The starting design is an 82-residue helical minibinder, modelled against a DUF1905 domain-containing protein from the Terrabacteria group.

Target sequence: MDVTFTATLFEWRGPAPFYWAALPAEVCDYVDAQEASYGWGAIPVHVLVGGTQWETSLLPRDGGYVLPVKKAVRVQEHVDNGDTVTFAMSVASRGGRAANGTGPTM

Starting binder: DEEFVEEVVTYIIDLLADFGIPESGSMKKTLVRLARKYAKKYGKDFNKVLIAVLKEFIAKNKLSKKQKILAKFMIDILKDNQ

Predicted complex (target, then binder):
Amino acid sequence: MDVTFTATLFEWRGPAPFYWAALPAEVCDYVDAQEASYGWGAIPVHVLVGGTQWETSLLPRDGGYVLPVKKAVRVQEHVDNGDTVTFAMSVASRGGRAANGTGPTM
Amino acid sequence: DEEFVEEVVTYIIDLLADFGIPESGSMKKTLVRLARKYAKKYGKDFNKVLIAVLKEFIAKNKLSKKQKILAKFMIDILKDNQ
Repeated sequence: MDVTFTATLFEWRGPAPFYWAALPAEVCDYVDAQEASYGWGAIPVHVLVGGTQWETSLLPRDGGYVLPVKKAVRVQEHVDNGDTVTFAMSVASRGGRAANGTGPTM
Repeated sequence: DEEFVEEVVTYIIDLLADFGIPESGSMKKTLVRLARKYAKKYGKDFNKVLIAVLKEFIAKNKLSKKQKILAKFMIDILKDNQ
């Protein structure tokens, strides 16, 4: 994983809530450096929380990014709204682009 | 059942605004029409109505390619969060 950070898991809006974590500003800067040339709205990532790995996409919000945390991960890792969660993340390669496996730890 | 329809429409408007797709006057009218249509089909099943409304809205409206990709990811997340 290229970067490690902590963020608070938020429940956004019932009755069909999203659960996501806002990336810290320095992690957003790292992500922008990886994807600056392409500018599309969702950025595919590989994520590790505890012992669970999965793929999702970062969604742009308020000048930064949010990371969605699906129900299967929340159940397996026993995380919920208001929890501070440690994430390890790497930007996934798209359309034949190489993602380097090493980046700054944050 | 106008309370249910309003809840679905307000949810979608707020969701899209949070991700940089601003409300237009025609957007609300379209979402209300779709929410009524799918509430008749699925009843007060918020998730089914929400997902169906979003799918038809993004298919039939002039969203940019980036906005359509983002909206499709939102639908996938909603399906996975059940």

The binder meets the target mainly through helices 1 and 4. From helix 1, Tyr11, Leu15 and Phe19 cover a surface that includes target Trp12, Phe18 and Leu59. Helix 4 lays nonpolar side chains over target Phe18 and Leu59, and its Asn81 hydrogen-bonds to the backbone of target Pro17.

All structures and outcomes here are computed, and none comes from measurement. Each round makes one or more replacements in the working design, the best binder so far, and is judged against it.

## Round 1: L15F

What happens when L15F puts an aromatic ring in helix 1?

Result: Predicted binding is stronger, and L15F is carried forward. Binder Leu15 touches Trp12 and Phe18 on the target's strands; phenylalanine keeps both and also reaches Trp20. The larger ring probably fills this aromatic patch better, although contacts along binder helix 4 shift too.

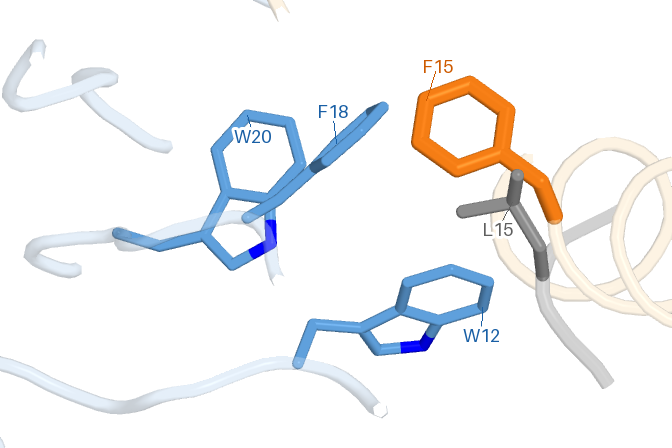
L15F, with the old side chain in gray, the new one in orange, and target Trp12, Phe18 and Trp20 in blue. Here and below, any dashes link polar atoms that lie close in one sampled model; the text goes by what most predictions agree on, which may be fewer bonds.

## Round 2: D18P

How does helix 1 respond to the proline of D18P?

Result: The replacement is predicted to be neutral and is not kept. Binder Asp18 forms a salt bridge with target Arg61, whereas proline simply rests against it. That charge pair appears dispensable.

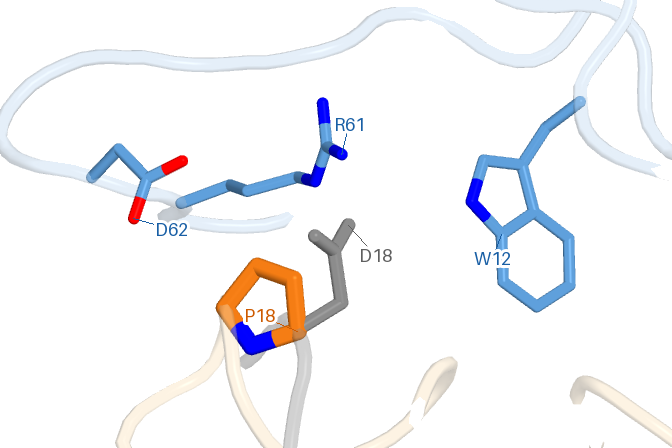
D18P beside target Trp12, Arg61 and Asp62.

## Round 3: D80E

Does it matter if D80E lengthens an acidic side chain in helix 4?

Result: Predicted binding is about the same, so binder Asp80 stays. Aspartate touches target Lys70 and Lys71 and hydrogen-bonds to the latter's backbone. Glutamate touches only Lys70, but retaining a negative charge near these lysines may be enough.

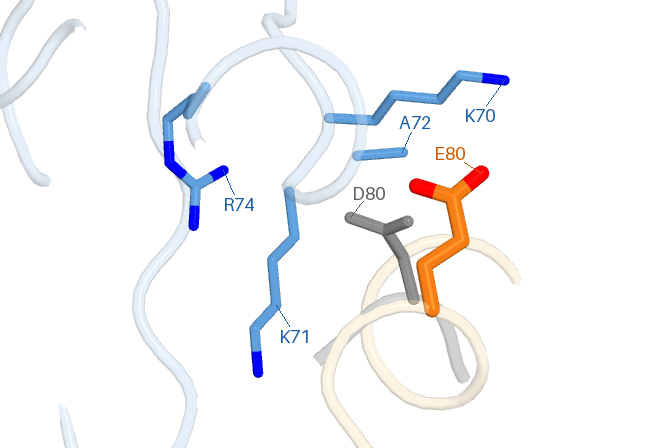
D80E with target Lys70, Lys71, Ala72 and Arg74.

## Round 4: D76P

What follows when D76P places a proline in helix 4?

Result: The variant is predicted to bind far worse and is dropped. Binder Asp76 lies against target Met106, but with proline the binder has no reliable placement. Proline lacks the amide hydrogen that helices use for bonding, so it may distort this stretch.

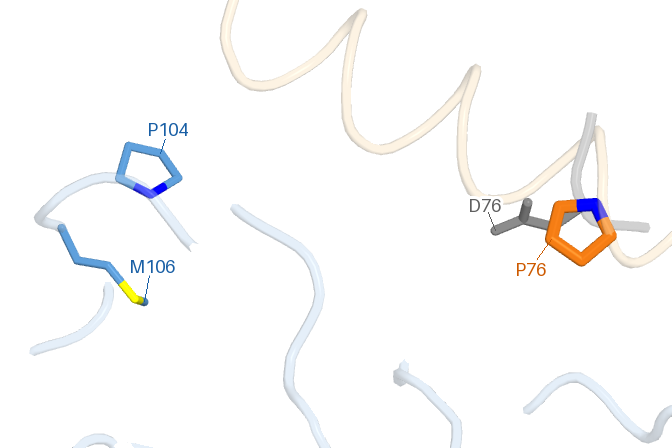
D76P near target Pro104 and Met106.

## Round 5: L78A

What does trimming a helix 4 leucine with L78A do?

Result: This is predicted to be strongly beneficial, and it joins the working design. Binder Leu78 only grazes target Ala16, and alanine makes no lasting target contact. Elsewhere, binder Ile77 and Asn81 gain contact with target Ala16, and binder Tyr11 with Pro15, while contacts with target Arg13 are lost. Removing bulk may let the binder settle closer around this loop.

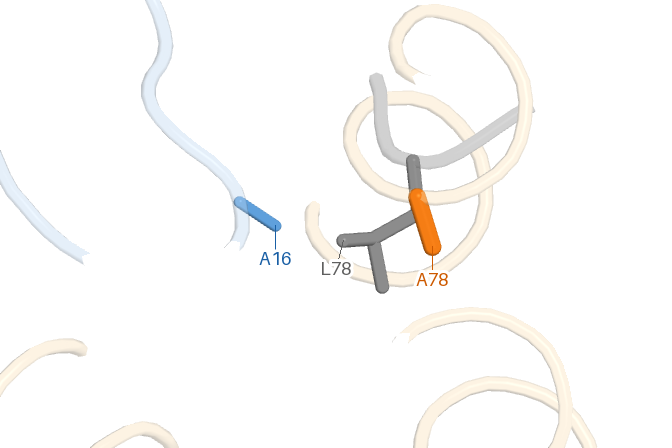
L78A next to target Ala16.

## Round 6: E7L

What comes of exchanging charge for a nonpolar side chain through E7L?

Result: The predicted effect is neutral, and binder Glu7 remains. Either residue leans from helix 1 onto target Pro15, suggesting that this contact depends little on charge.

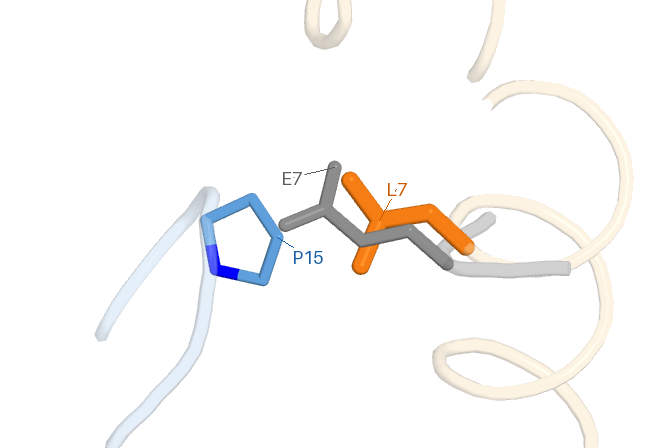
E7L alongside target Pro15.

## Round 7: F73E

How does the binder fare when F73E turns a helix 4 ring into an acid?

Result: Predicted binding is weaker, so the replacement is set aside. Binder Phe73 contacts target Phe18, Leu59, Pro68 and Met106, while glutamate retains only Phe18 and Leu59. Holding a charge against these nonpolar residues is probably costly.

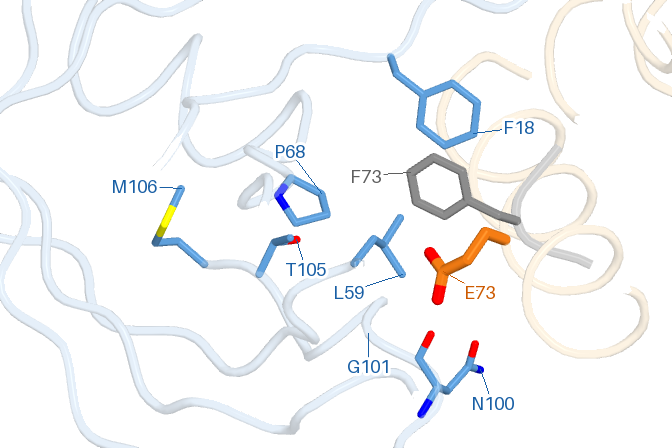
F73E among target residues including Phe18, Leu59, Pro68 and Met106.

## Round 8: Y11N + D14L

What if Y11N + D14L changes neighboring turns of helix 1?

Result: The pair is predicted to be strongly deleterious and is discarded. Binder Tyr11 touches target Trp12, Pro15 and Ala16 and hydrogen-bonds to the Ala16 backbone; asparagine keeps only Trp12. Binder Leu14 rests on that tryptophan, which Asp14 merely brushes. Losing hold of the loop is a plausible cause, though the replacements are not tested separately.

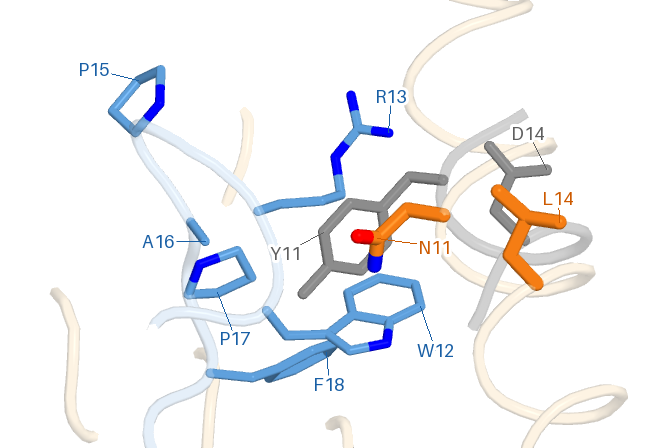
Y11N + D14L with target Trp12, Arg13 and Pro15 through Phe18.

## Round 9: D14K + N81H

Where does D14K + N81H, a charge reversal in helix 1 and a ring in helix 4, lead?

Result: Predicted binding is much weaker, and neither is kept. Binder Lys14 makes fuller contact with target Trp12. However, binder His81 loses asparagine's contacts with target Ala16 and Pro17, including the backbone hydrogen bond, and binder Asp80 leaves target Lys70 and Lys71. The end of helix 4 seems to loosen, but either replacement could contribute.

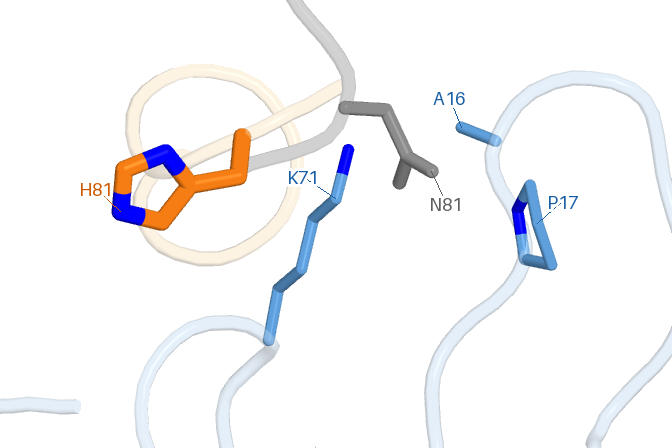
N81H near target Ala16, Pro17 and Lys71.

## Round 10: F19V

What is the effect of F19V, which puts a small branched residue in helix 1?

Result: This binder is predicted to bind far worse, so it is rejected. Binder Phe19 spans Leu59, Arg61 and Val66 on the target's strands. Valine may be too short to do so, though the variant's placement is too uncertain to show its contacts.

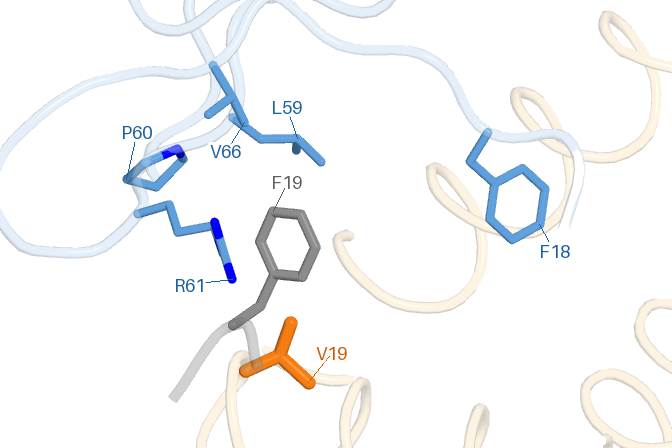
F19V with target Phe18, Leu59, Pro60, Arg61 and Val66.

## Round 11: N81Q

What changes when N81Q extends an amide side chain by one carbon?

Result: The replacement is predicted to be deleterious, and binder Asn81 stays. Glutamine preserves the contacts with target Ala16 and Pro17 and the hydrogen bond to the Pro17 backbone. The contacts therefore leave the difference unexplained.

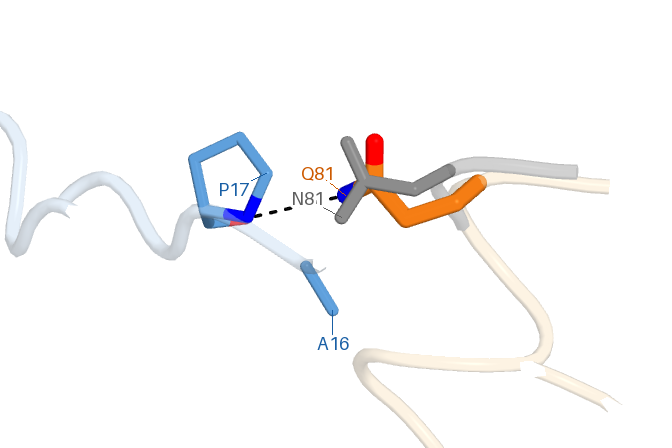
N81Q beside target Ala16 and Pro17.

## Round 12: F46Y + F73L

How does F46Y + F73L, adding a hydroxyl in helix 3 and removing a ring in helix 4, play out?

Result: Much weaker binding is predicted, and the working design is unchanged. Binder Tyr46 keeps phenylalanine's contact with target Pro15 but loses Ala16. Binder Leu73 holds target Leu59 and Met106 but gives up Phe18 and Pro68. Poorer packing at either site could be responsible.

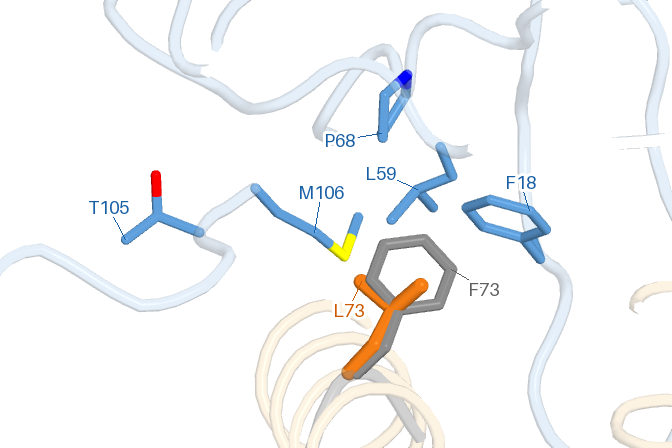
F73L with target Phe18, Leu59, Pro68, Thr105 and Met106.

## Round 13: N81Y

What does a large aromatic residue at the end of helix 4, N81Y, bring?

Result: It is predicted to be highly deleterious and is not adopted. Tyrosine touches target Pro17 and gains a hydrogen bond to target Arg74, but loses asparagine's Ala16 contact and its bond to the Pro17 backbone. A compact amide seems to fit this loop better.

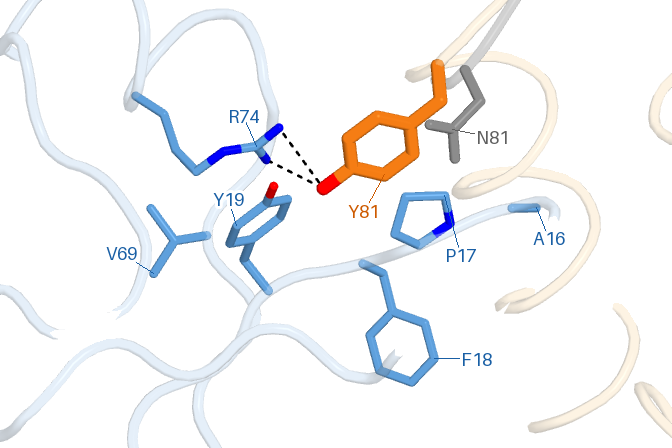
N81Y among target residues including Ala16, Pro17 and Arg74.

## Round 14: F19Q

What happens when F19Q substitutes a flexible, polar side chain?

Result: Predicted binding is far weaker, so binder Phe19 is retained. Glutamine only skims target Leu59, Pro60 and Arg61, and the ring's contact with target Val66 is gone. An amide probably offers too little nonpolar surface here.

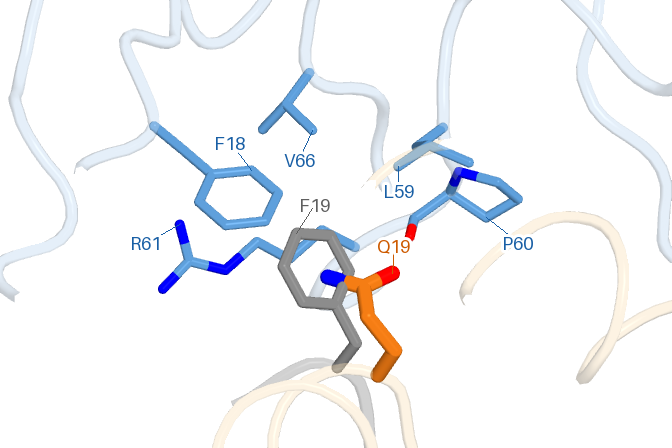
F19Q facing target Phe18, Leu59, Pro60, Arg61 and Val66.

## Round 15: F19I

And how does hydrophobic isoleucine do at the same position, in F19I?

Result: The variant is predicted to bind much worse and is dropped. No dependable arrangement emerges to replace the ring's contacts with target Leu59, Arg61 and Val66. Together with valine and glutamine, this suggests that the site needs a ring's size and shape as well as nonpolar character.

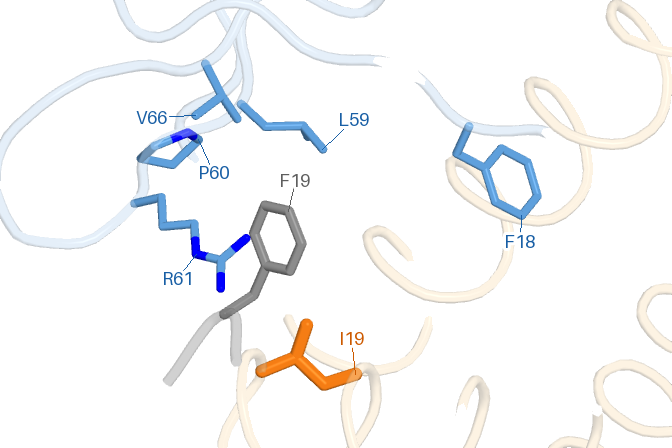
F19I near target Phe18, Leu59, Pro60, Arg61 and Val66.

## Round 16: Y11V + I77M

What results from altering helices 1 and 4 together with Y11V + I77M?

Result: The combination is predicted to be strongly deleterious and is left behind. Binder Val11 keeps target Trp12 but loses tyrosine's contacts with Pro15 and Ala16, backbone hydrogen bond included. Binder Met77 keeps target Phe18 but loses isoleucine's contacts with Ala16 and Met106. Both withdraw from the same loop, so neither can be blamed alone.

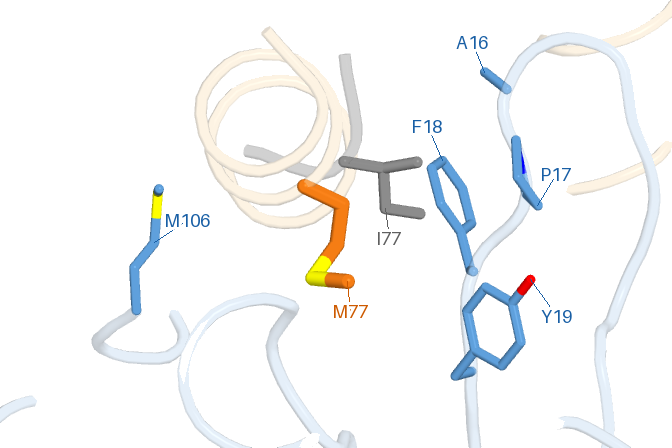
I77M with target Ala16 through Tyr19 and Met106.

## Round 17: F73V + I77N

What if F73V + I77N makes one helix 4 residue smaller and another polar?

Result: The design is predicted to bind better, and both replacements are carried forward. Binder Val73 retains target Phe18 and Leu59 while releasing Pro68 and Met106. Binder Asn77, like isoleucine, touches target Phe18 and Met106, and it adds hydrogen bonds to the backbone of Ala16 and Pro17.

Elsewhere, binder Asp14 regains a salt bridge with target Arg13, and binder Phe15 and Phe19 reach target Trp20. The new backbone bonds may outweigh the lost packing, but neither replacement is tested alone.

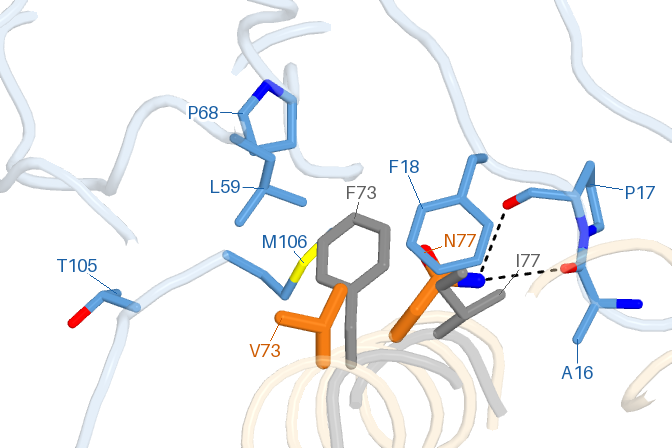
F73V + I77N among target residues including Ala16, Pro17, Phe18, Leu59 and Met106.

## Round 18: F19G + D80V

How does F19G + D80V, removing one side chain and making another nonpolar, turn out?

Result: Predicted binding is far weaker, and the working design stands. Binder Phe19 covers target Trp20, Leu59, Pro60, Arg61 and Val66, while binder Asp80 meets target Lys70 and Lys71. The variant cannot be placed with confidence. Losing the ring is a likely cause given earlier rounds, though Val80 may contribute.

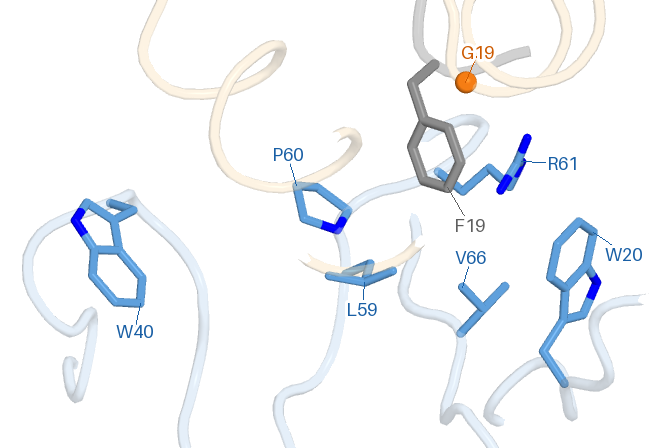
F19G with target residues including Trp20, Leu59, Arg61 and Val66.

## What the predictions favor

The best design overall carries L15F + F73V + I77N + L78A. It is predicted to bind far better than the start, with a confidently modelled interface.

Final binder: DEEFVEEVVTYIIDFLADFGIPESGSMKKTLVRLARKYAKKYGKDFNKVLIAVLKEFIAKNKLSKKQKILAKVMIDNAKDNQ

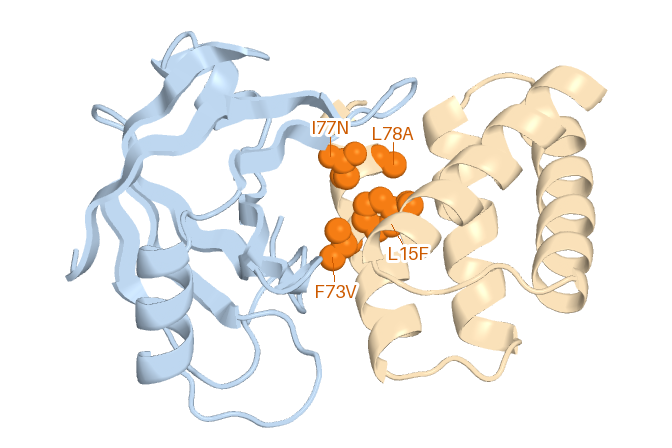
The whole final complex, with the target in pale blue, the binder in pale orange and side chains that differ from the start as orange spheres.

The predictions favor an aromatic face on binder helix 1. Phe15 suits the patch of target Trp12, Phe18 and Trp20, and binder Phe19 covers the strands around target Leu59 and Val66. Binder Tyr11 links target Trp12 to the Ala16 backbone, although its support comes from paired replacements.

On helix 4, they favor compact residues near the target's Ala16 and Pro17: a small Ala78, Asn81 bonding to the backbone, and Asn77 doing likewise in combination with nonpolar Val73. Either acid serves at binder position 80, and positions 7 and 18 tolerate the replacements tried.

The binder changes they argue against are losing the ring at 19, placing an acid at 73 or proline at 76, keeping leucine's bulk at 78, and enlarging the asparagine at 81.